An arginine projected from a helix of the target, a putative pterin-4-alpha-carbinolamine dehydratase from Flavobacteriaceae. It shared the site with a leucine, a lysine, two acidic residues and a loop proline. The binder was a 112-residue nanobody.

Target sequence: MTLLTQDAIEKKLLRFPDWEYYENAIHVEFEFDNFKDCFSAMSRIAFECEAQNHHPNWTNVYNILTISLSTHSANGVTEKDFKLAEAIETIVEVQE

Starting nanobody: EVQLVESGGGLVQAGGSLRLSCVASGIIIEDDQVAWYRQPPGNERDWVATIYKDRSAYADSVKGRFTVSRDNAKNTLYLQMNSLEPEDTATYYCWDEDRQIWGQGTLVTVSS

Here is the predicted structure of the unmutated complex.
Amino acid sequence: MTLLTQDAIEKKLLRFPDWEYYENAIHVEFEFDNFKDCFSAMSRIAFECEAQNHHPNWTNVYNILTISLSTHSANGVTEKDFKLAEAIETIVEVQE
Amino acid sequence: EVQLVESGGGLVQAGGSLRLSCVASGIIIEDDQVAWYRQPPGNERDWVATIYKDRSAYADSVKGRFTVSRDNAKNTLYLQMNSLEPEDTATYYCWDEDRQIWGQGTLVTVSS
Repeated sequence: MTLLTQDAIEKKLLRFPDWEYYENAIHVEFEFDNFKDCFSAMSRIAFECEAQNHHPNWTNVYNILTISLSTHSANGVTEKDFKLAEAIETIVEVQE
Repeated sequence: EVQLVESGGGLVQAGGSLRLSCVASGIIIEDDQVAWYRQPPGNERDWVATIYKDRSAYADSVKGRFTVSRDNAKNTLYLQMNSLEPEDTATYYCWDEDRQIWGQGTLVTVSS
């Protein structure tokens, strides 16, 4: 698993405009209409995390979901983090 | 035929400016991720700048000096290079990430 350079991360983030790179991870915050929608999205994301065998550091407060992705074994951000980020964006977008 | 053709290279003194152009034909680059790379003499090809839609990213070595932009009506990618340094001497290439196509290159030489 190859650790991505900051340049590589910045290039990839052009396709993920809501995500930011800092503190050795990529981060996003989603705001849902209510807690039920937020928790539903988290449940769908959790199934995807199990499918990919890759799990976020995340926090939920009412209708706000904050997600941080990194690959602990590589001590940084890898392609696995972006693969999961792509799936997360798809889940959140489709939840309409 | 699908082509990316760079132009605008040349000899310039340190501190000067140049604008490079990359005209695409046979494809429309408007929704593609397109980039500039450069290859200094005897060295590997290095990333310079990328643009996707209205967002751009830059290599640290060129931040604040170079600006990537696109004119969708002309199907053309630009690189505005300011405050040029001898270390910027290289052949500059246009790259379309989505289509995996390189241009032929344009040589930029920065003299002291």

All structures and binding outcomes here were computer predictions, not measurements. Numbering is sequential along each chain and follows no antibody scheme.

In the starting model, the target's R15 formed a hydrogen bond with binder Q33 in CDR1 and a salt bridge with D98 in CDR3. The binder's CDR2 gathered T50, Y52, R55 and A57 around target L14. From the framework, W47 lay against target D7 and K11, K63 paired with target E10, and D60 sat near the like charge of target D7.

Round 1 changed the binder's Y to R at position 52, and the model suggested that this left affinity far lower than before. The tyrosine had rested against target L14 and R15, whereas the variant could not be placed with confidence. A positive charge was probably unwelcome beside R15. The starting design remained the parent sequence.

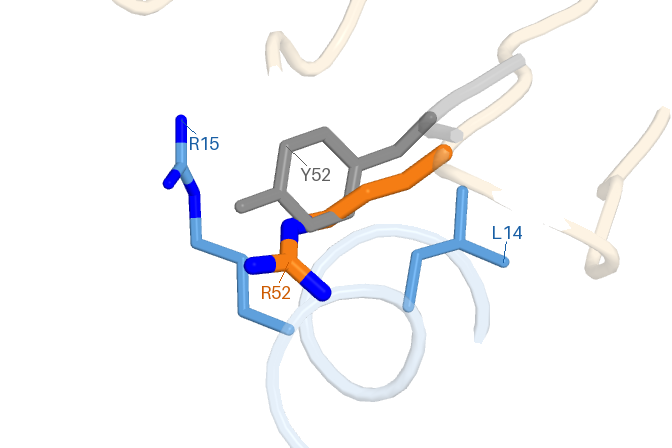
Y to R at position 52, with the old side chain in gray, the new one in orange, and target L14 and R15 in blue. Dashes in these pictures mark polar contacts in a single prediction; a bond that most other predictions lack is treated as absent in the text.

In round 2, the predicted effect of R to Y at position 55 was strongly detrimental. The arginine had hydrogen-bonded to the backbone of target L14 while lying along L14 and P17. No reliable complex emerged with tyrosine, whose rigid ring may have been unable to copy that reach.

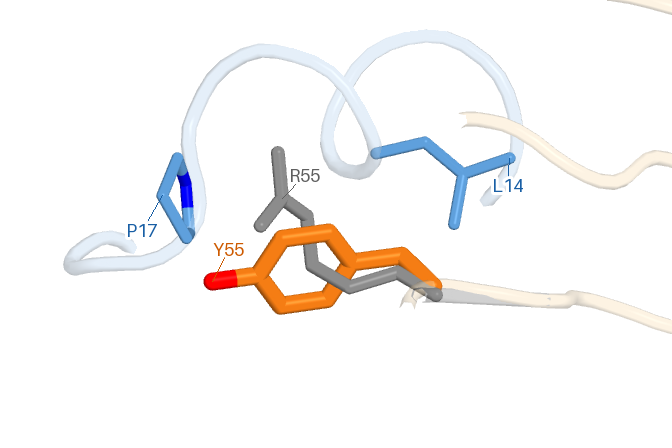
R to Y at position 55, overlaid on the earlier pose beside target L14 and P17.

Round 3 incorporated Y to K at position 52 and R to K at position 55, which were predicted to reduce affinity sharply. The ring beside target R15 and the guanidinium at the target L14 backbone were both gone, and the binding geometry became uncertain. Neither lysine could be blamed separately.

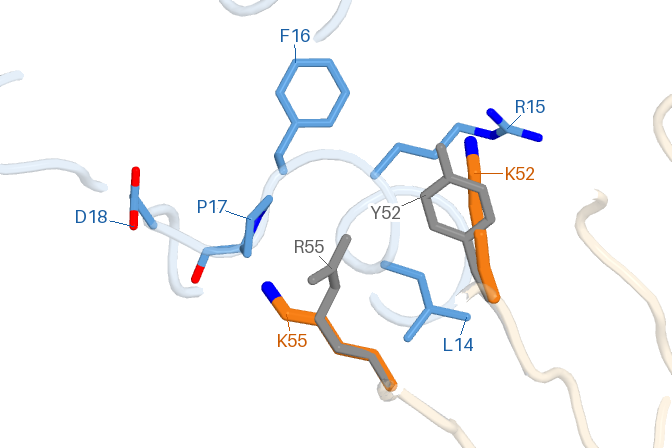
Y to K at position 52 and R to K at position 55, overlaid on the earlier pose near target L14, R15 and P17.

Round 4 paired T to I at position 50 with A to Y at position 57, and the computed verdict was very unfavorable. Both original residues had touched target L14, with A57 also meeting target E10. Larger side chains may have crowded this patch, though there was no dependable pose to confirm it.

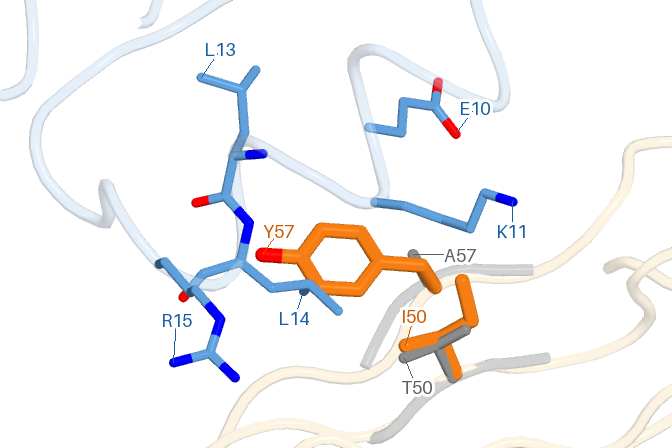
T to I at position 50 and A to Y at position 57, overlaid on the earlier pose near target E10, K11 and L14.

In round 5, Q to L at position 33 with Y to L at position 52 was predicted to roughly preserve the affinity of the parent sequence. Binder L33 exchanged a hydrogen bond to target R15 for packing, and L52 kept contact with target L14 and R15. Moderate nonpolar side chains seemed tolerable as a pair, but they were not carried forward.

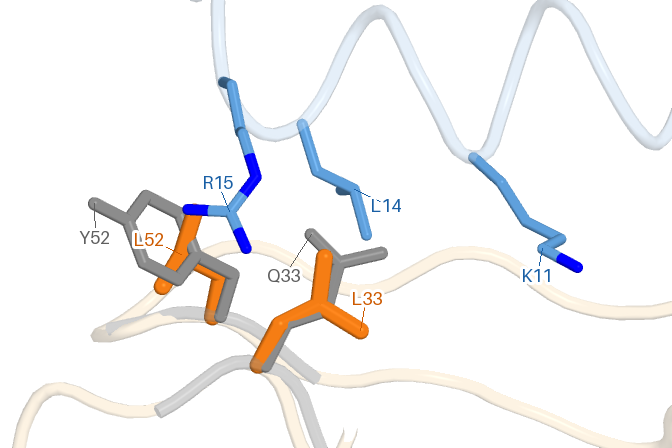
Q to L at position 33 and Y to L at position 52, with target K11, L14 and R15.

The round 6 variant, Q to Y at position 33 with D to N at position 54, seemed in the model to bind less strongly than the parent sequence. Binder Q33 had hydrogen-bonded to target R15, while D54 had no steady partner. That made the tyrosine the likelier cause, but the variant's placement was uncertain and neither mutation was tested alone.

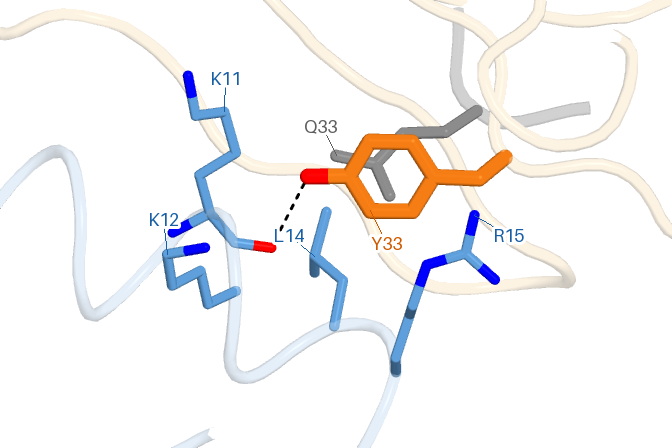
Q to Y at position 33, with target K11, K12, L14 and R15.

For round 7, the model suggested that A to S at position 57 with D to W at position 98 left affinity much lower. No convincing pose was found. Removing an acidic partner of target R15 was a plausible cause, although a hydroxyl beside target L14 could also have contributed.

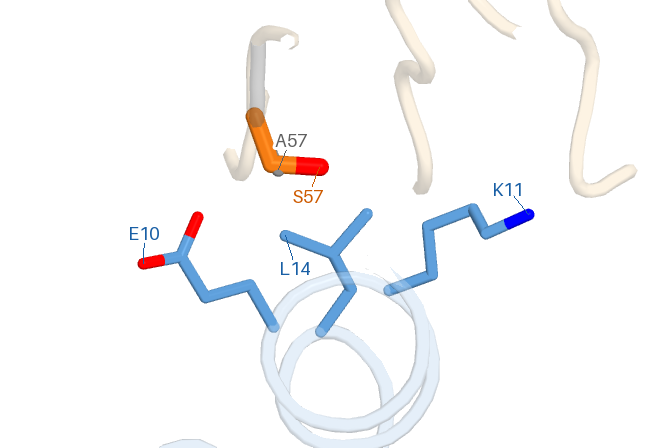
A to S at position 57, overlaid on the earlier pose beside target E10, K11 and L14.

Round 8 combined Y to F at position 52 with R to Y at position 55, and the computed effect on binding was severely detrimental. The original contacts with target L14, R15 and P17 gave way to an unresolved interface. Tyrosine at 55 had already been damaging alone, so this said little about phenylalanine.

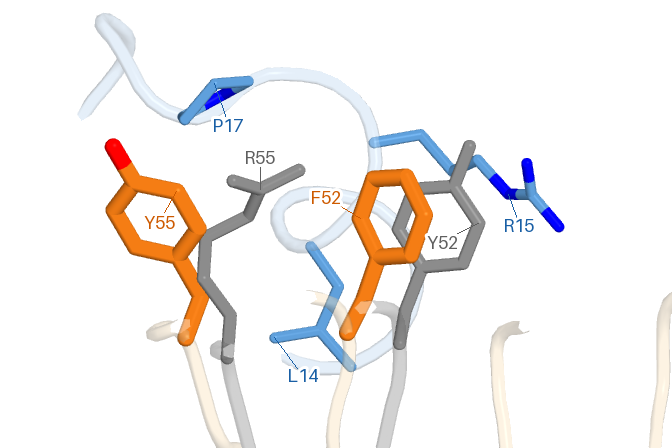
Y to F at position 52 and R to Y at position 55, with target L14, R15 and P17.

Incorporating S to N at position 56 and Y to H at position 58 in round 9 was predicted to boost affinity. Before and after, position 56 only grazed target L14, and position 58 target D7 and E10, so their own contacts did not explain the gain. Elsewhere, binder Q33 gained packing and Y52 a hydrogen bond with target R15, while D60 gained a backbone hydrogen bond with target D7. The pair may have adjusted how the nanobody sat, and both entered the parent sequence.

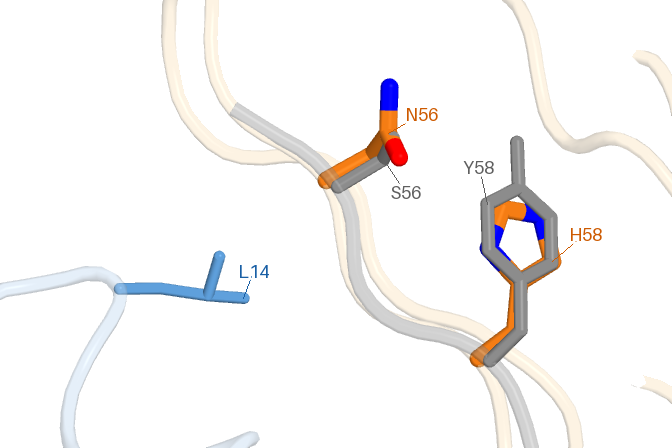
S to N at position 56 and Y to H at position 58, with target L14.

Round 10 tried T to S at position 50, and the prediction was favorable. Threonine had pressed against target L14, whereas serine only brushed K11 and L14, and binder Q33 lost its packing with target R15. Reduced contact was no obvious benefit, but dropping a methyl group perhaps eased a tight fit. The serine was kept.

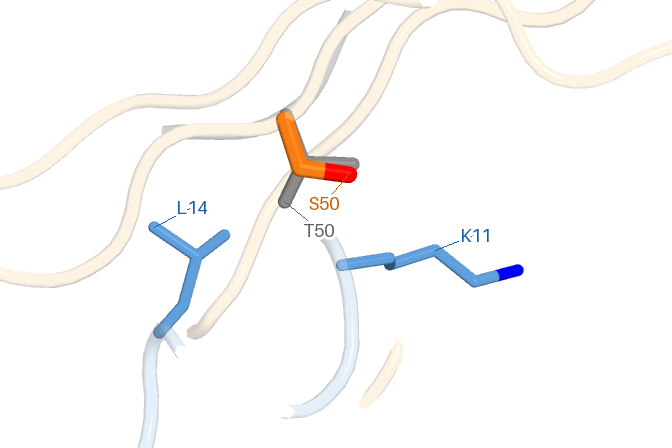
T to S at position 50, with target K11 and L14.

In round 11, Q to W at position 33 was predicted to reduce affinity greatly compared with the parent sequence. The indole spread over target K11, L14 and R15, but the hydrogen bonds to R15 from binder positions 33 and 52 disappeared, and binder D60 came close to target D7. The bulk apparently disturbed the surrounding polar contacts.

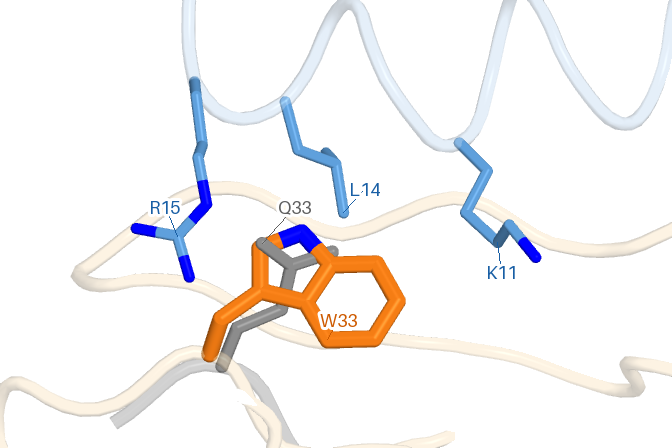
Q to W at position 33, with target K11, L14 and R15.

With Q to E at position 33, the round 12 variant appeared in the model to bind more strongly than the parent sequence. A hydrogen bond to target R15 became a salt bridge, so glutamate probably helped by adding complementary charge at nearly the same size. Target K11 also gained a salt bridge with binder E97 while losing a hydrogen bond with binder Y37. This variant became the parent sequence.

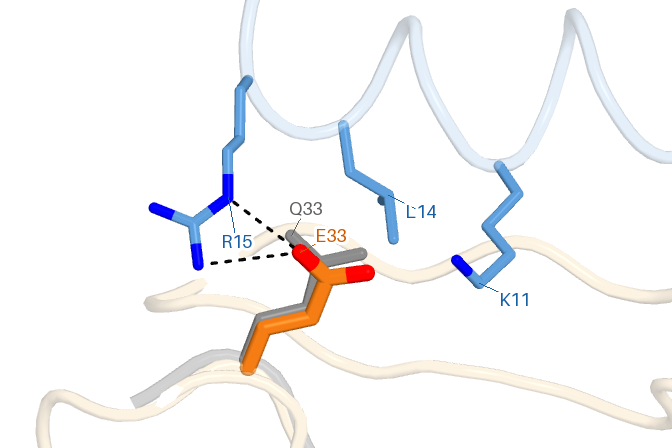
Q to E at position 33, with target K11, L14 and R15.

Round 13 made the mutation R to L at position 55, which the model suggested left affinity far lower. Leucine still met target P17 but lost both the packing and the backbone hydrogen bond at L14. Binder Y52 also lost its hydrogen bond to target R15. Nonpolar contact with the proline appeared insufficient.

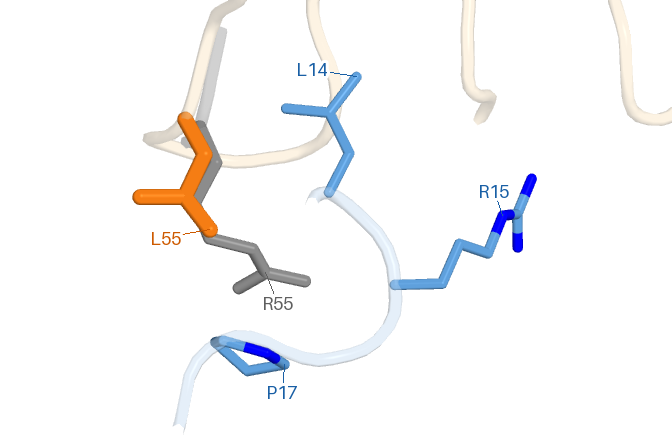
R to L at position 55, with target L14, R15 and P17.

In round 14, the predicted effect of R to D at position 55 was detrimental. The short aspartate could not donate a hydrogen bond to the target backbone and scarcely reached L14 or P17. It cost less than leucine had, possibly because the other interface contacts survived.

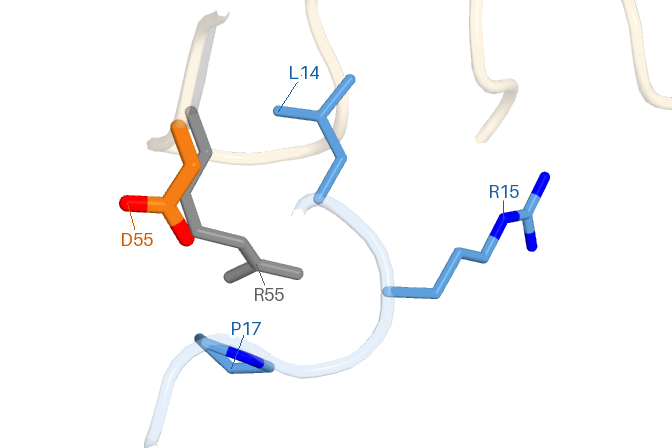
R to D at position 55, with target L14, R15 and P17.

Round 15 incorporated Y to R at position 52 into the current parent sequence, where it was computed to reduce affinity steeply. The new arginine lost tyrosine's contact with target L14 and its hydrogen bond to R15, and lay against R15 with like charges close together. Binder R55 lost its bond to the target backbone, and E97 its bridge to target K11. This supported the repulsion suspected in round 1.

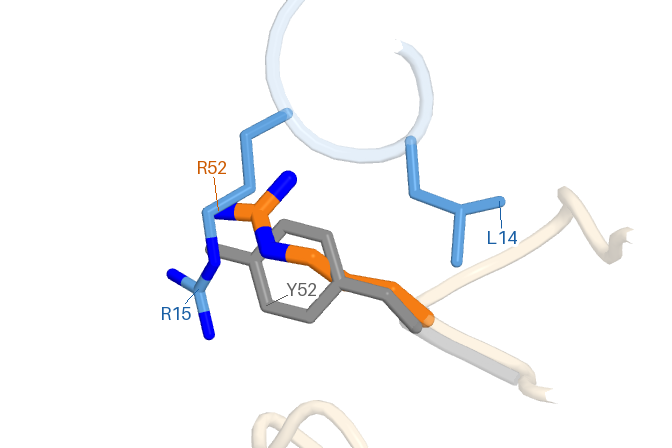
Y to R at position 52, with target L14 and R15.

Round 16 tested E to K at position 33, with a very unfavorable prediction. Lysine touched target K11, L14 and R15 and hydrogen-bonded to the K11 backbone, but it replaced a salt bridge with a positive charge beside R15. Binder E97 switched from target K11 to R15, and binder Y52 lost its hydrogen bond. The charge reversal seemed to outweigh the added contact.

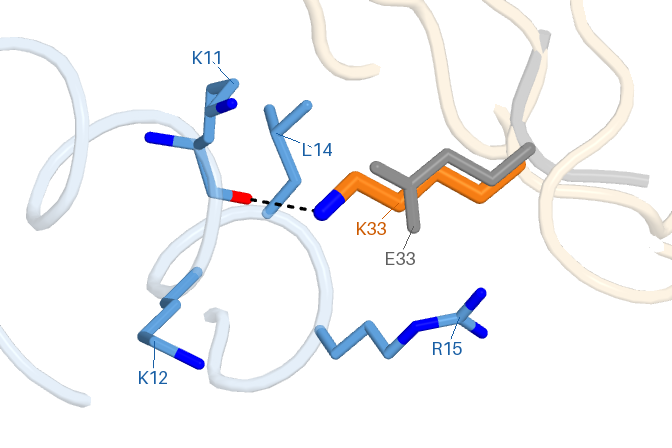
E to K at position 33, with target K11, K12, L14 and R15.

In round 17, S to I at position 50 was predicted to reduce affinity markedly relative to the parent sequence. Isoleucine leaned on target K11 and L14, which serine had hardly reached. However, binder E97 lost its salt bridge, and binder D60 sat near the target's acidic D7 and E10. Together with round 10, this suggested that bulk here pushed the interface out of alignment.

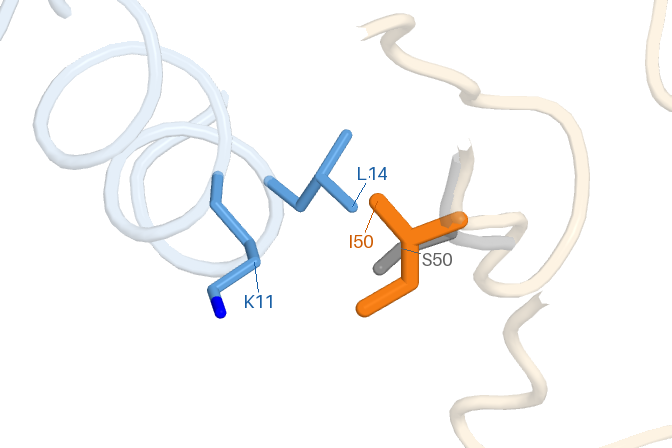
S to I at position 50, with target K11 and L14.

The round 18 variant, E to W at position 33 with R to Y at position 55, seemed by prediction to bind far less strongly than the parent sequence. It removed side chains that had bonded to target R15 and the L14 backbone, and it yielded no trustworthy pose. Each aromatic replacement had also fared poorly alone in an earlier parent sequence.

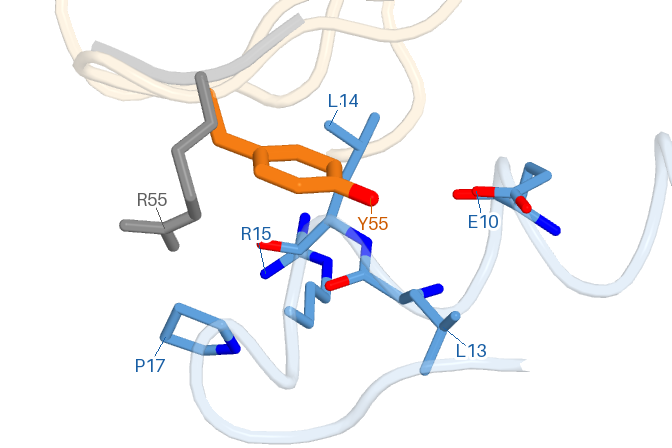
R to Y at position 55, overlaid on the earlier pose near target L14, R15 and P17.

The best design overall came from round 12 and carried Q to E at position 33, T to S at position 50, S to N at position 56 and Y to H at position 58. Its predicted binding was far better than that of the starting nanobody, and its interface was modelled with moderate confidence.

Final nanobody: EVQLVESGGGLVQAGGSLRLSCVASGIIIEDDEVAWYRQPPGNERDWVASIYKDRNAHADSVKGRFTVSRDNAKNTLYLQMNSLEPEDTATYYCWDEDRQIWGQGTLVTVSS

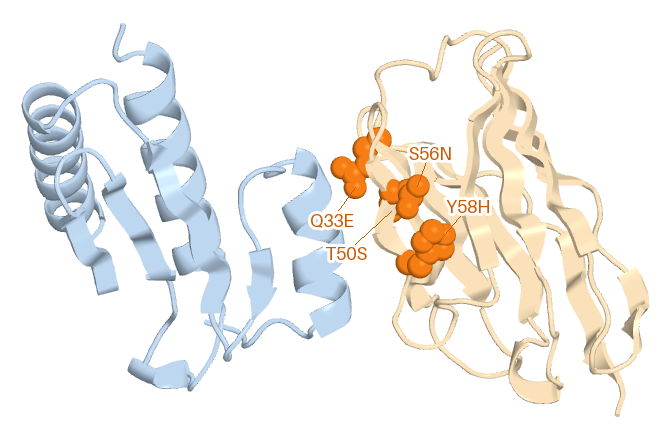
The whole final complex, with the target in pale blue, the binder in pale orange, and side chains that differ from the start as orange spheres.

The predictions favored a binder that met target R15 with acidic side chains and fitted around target L14 without crowding it. Binder E33 and D98 supplied the salt bridges to R15, while Y52 lay against both target residues and hydrogen-bonded to the arginine. Binder R55 bonded to the L14 backbone and covered P17, and no replacement tried matched it. Position 50 did best as a small serine, with A57 also close against L14. Binder W47, D60 and E97 engaged the target's D7 and K11 end of the site, and N56 and H58 were supported only as a pair. The predictions argued against positive charge at 33 or 52, large aromatics at 33, bulk at 50 and giving up the arginine at 55. Extra packing was not favored when it displaced the hydrogen bonds and salt bridges to target R15 and K11.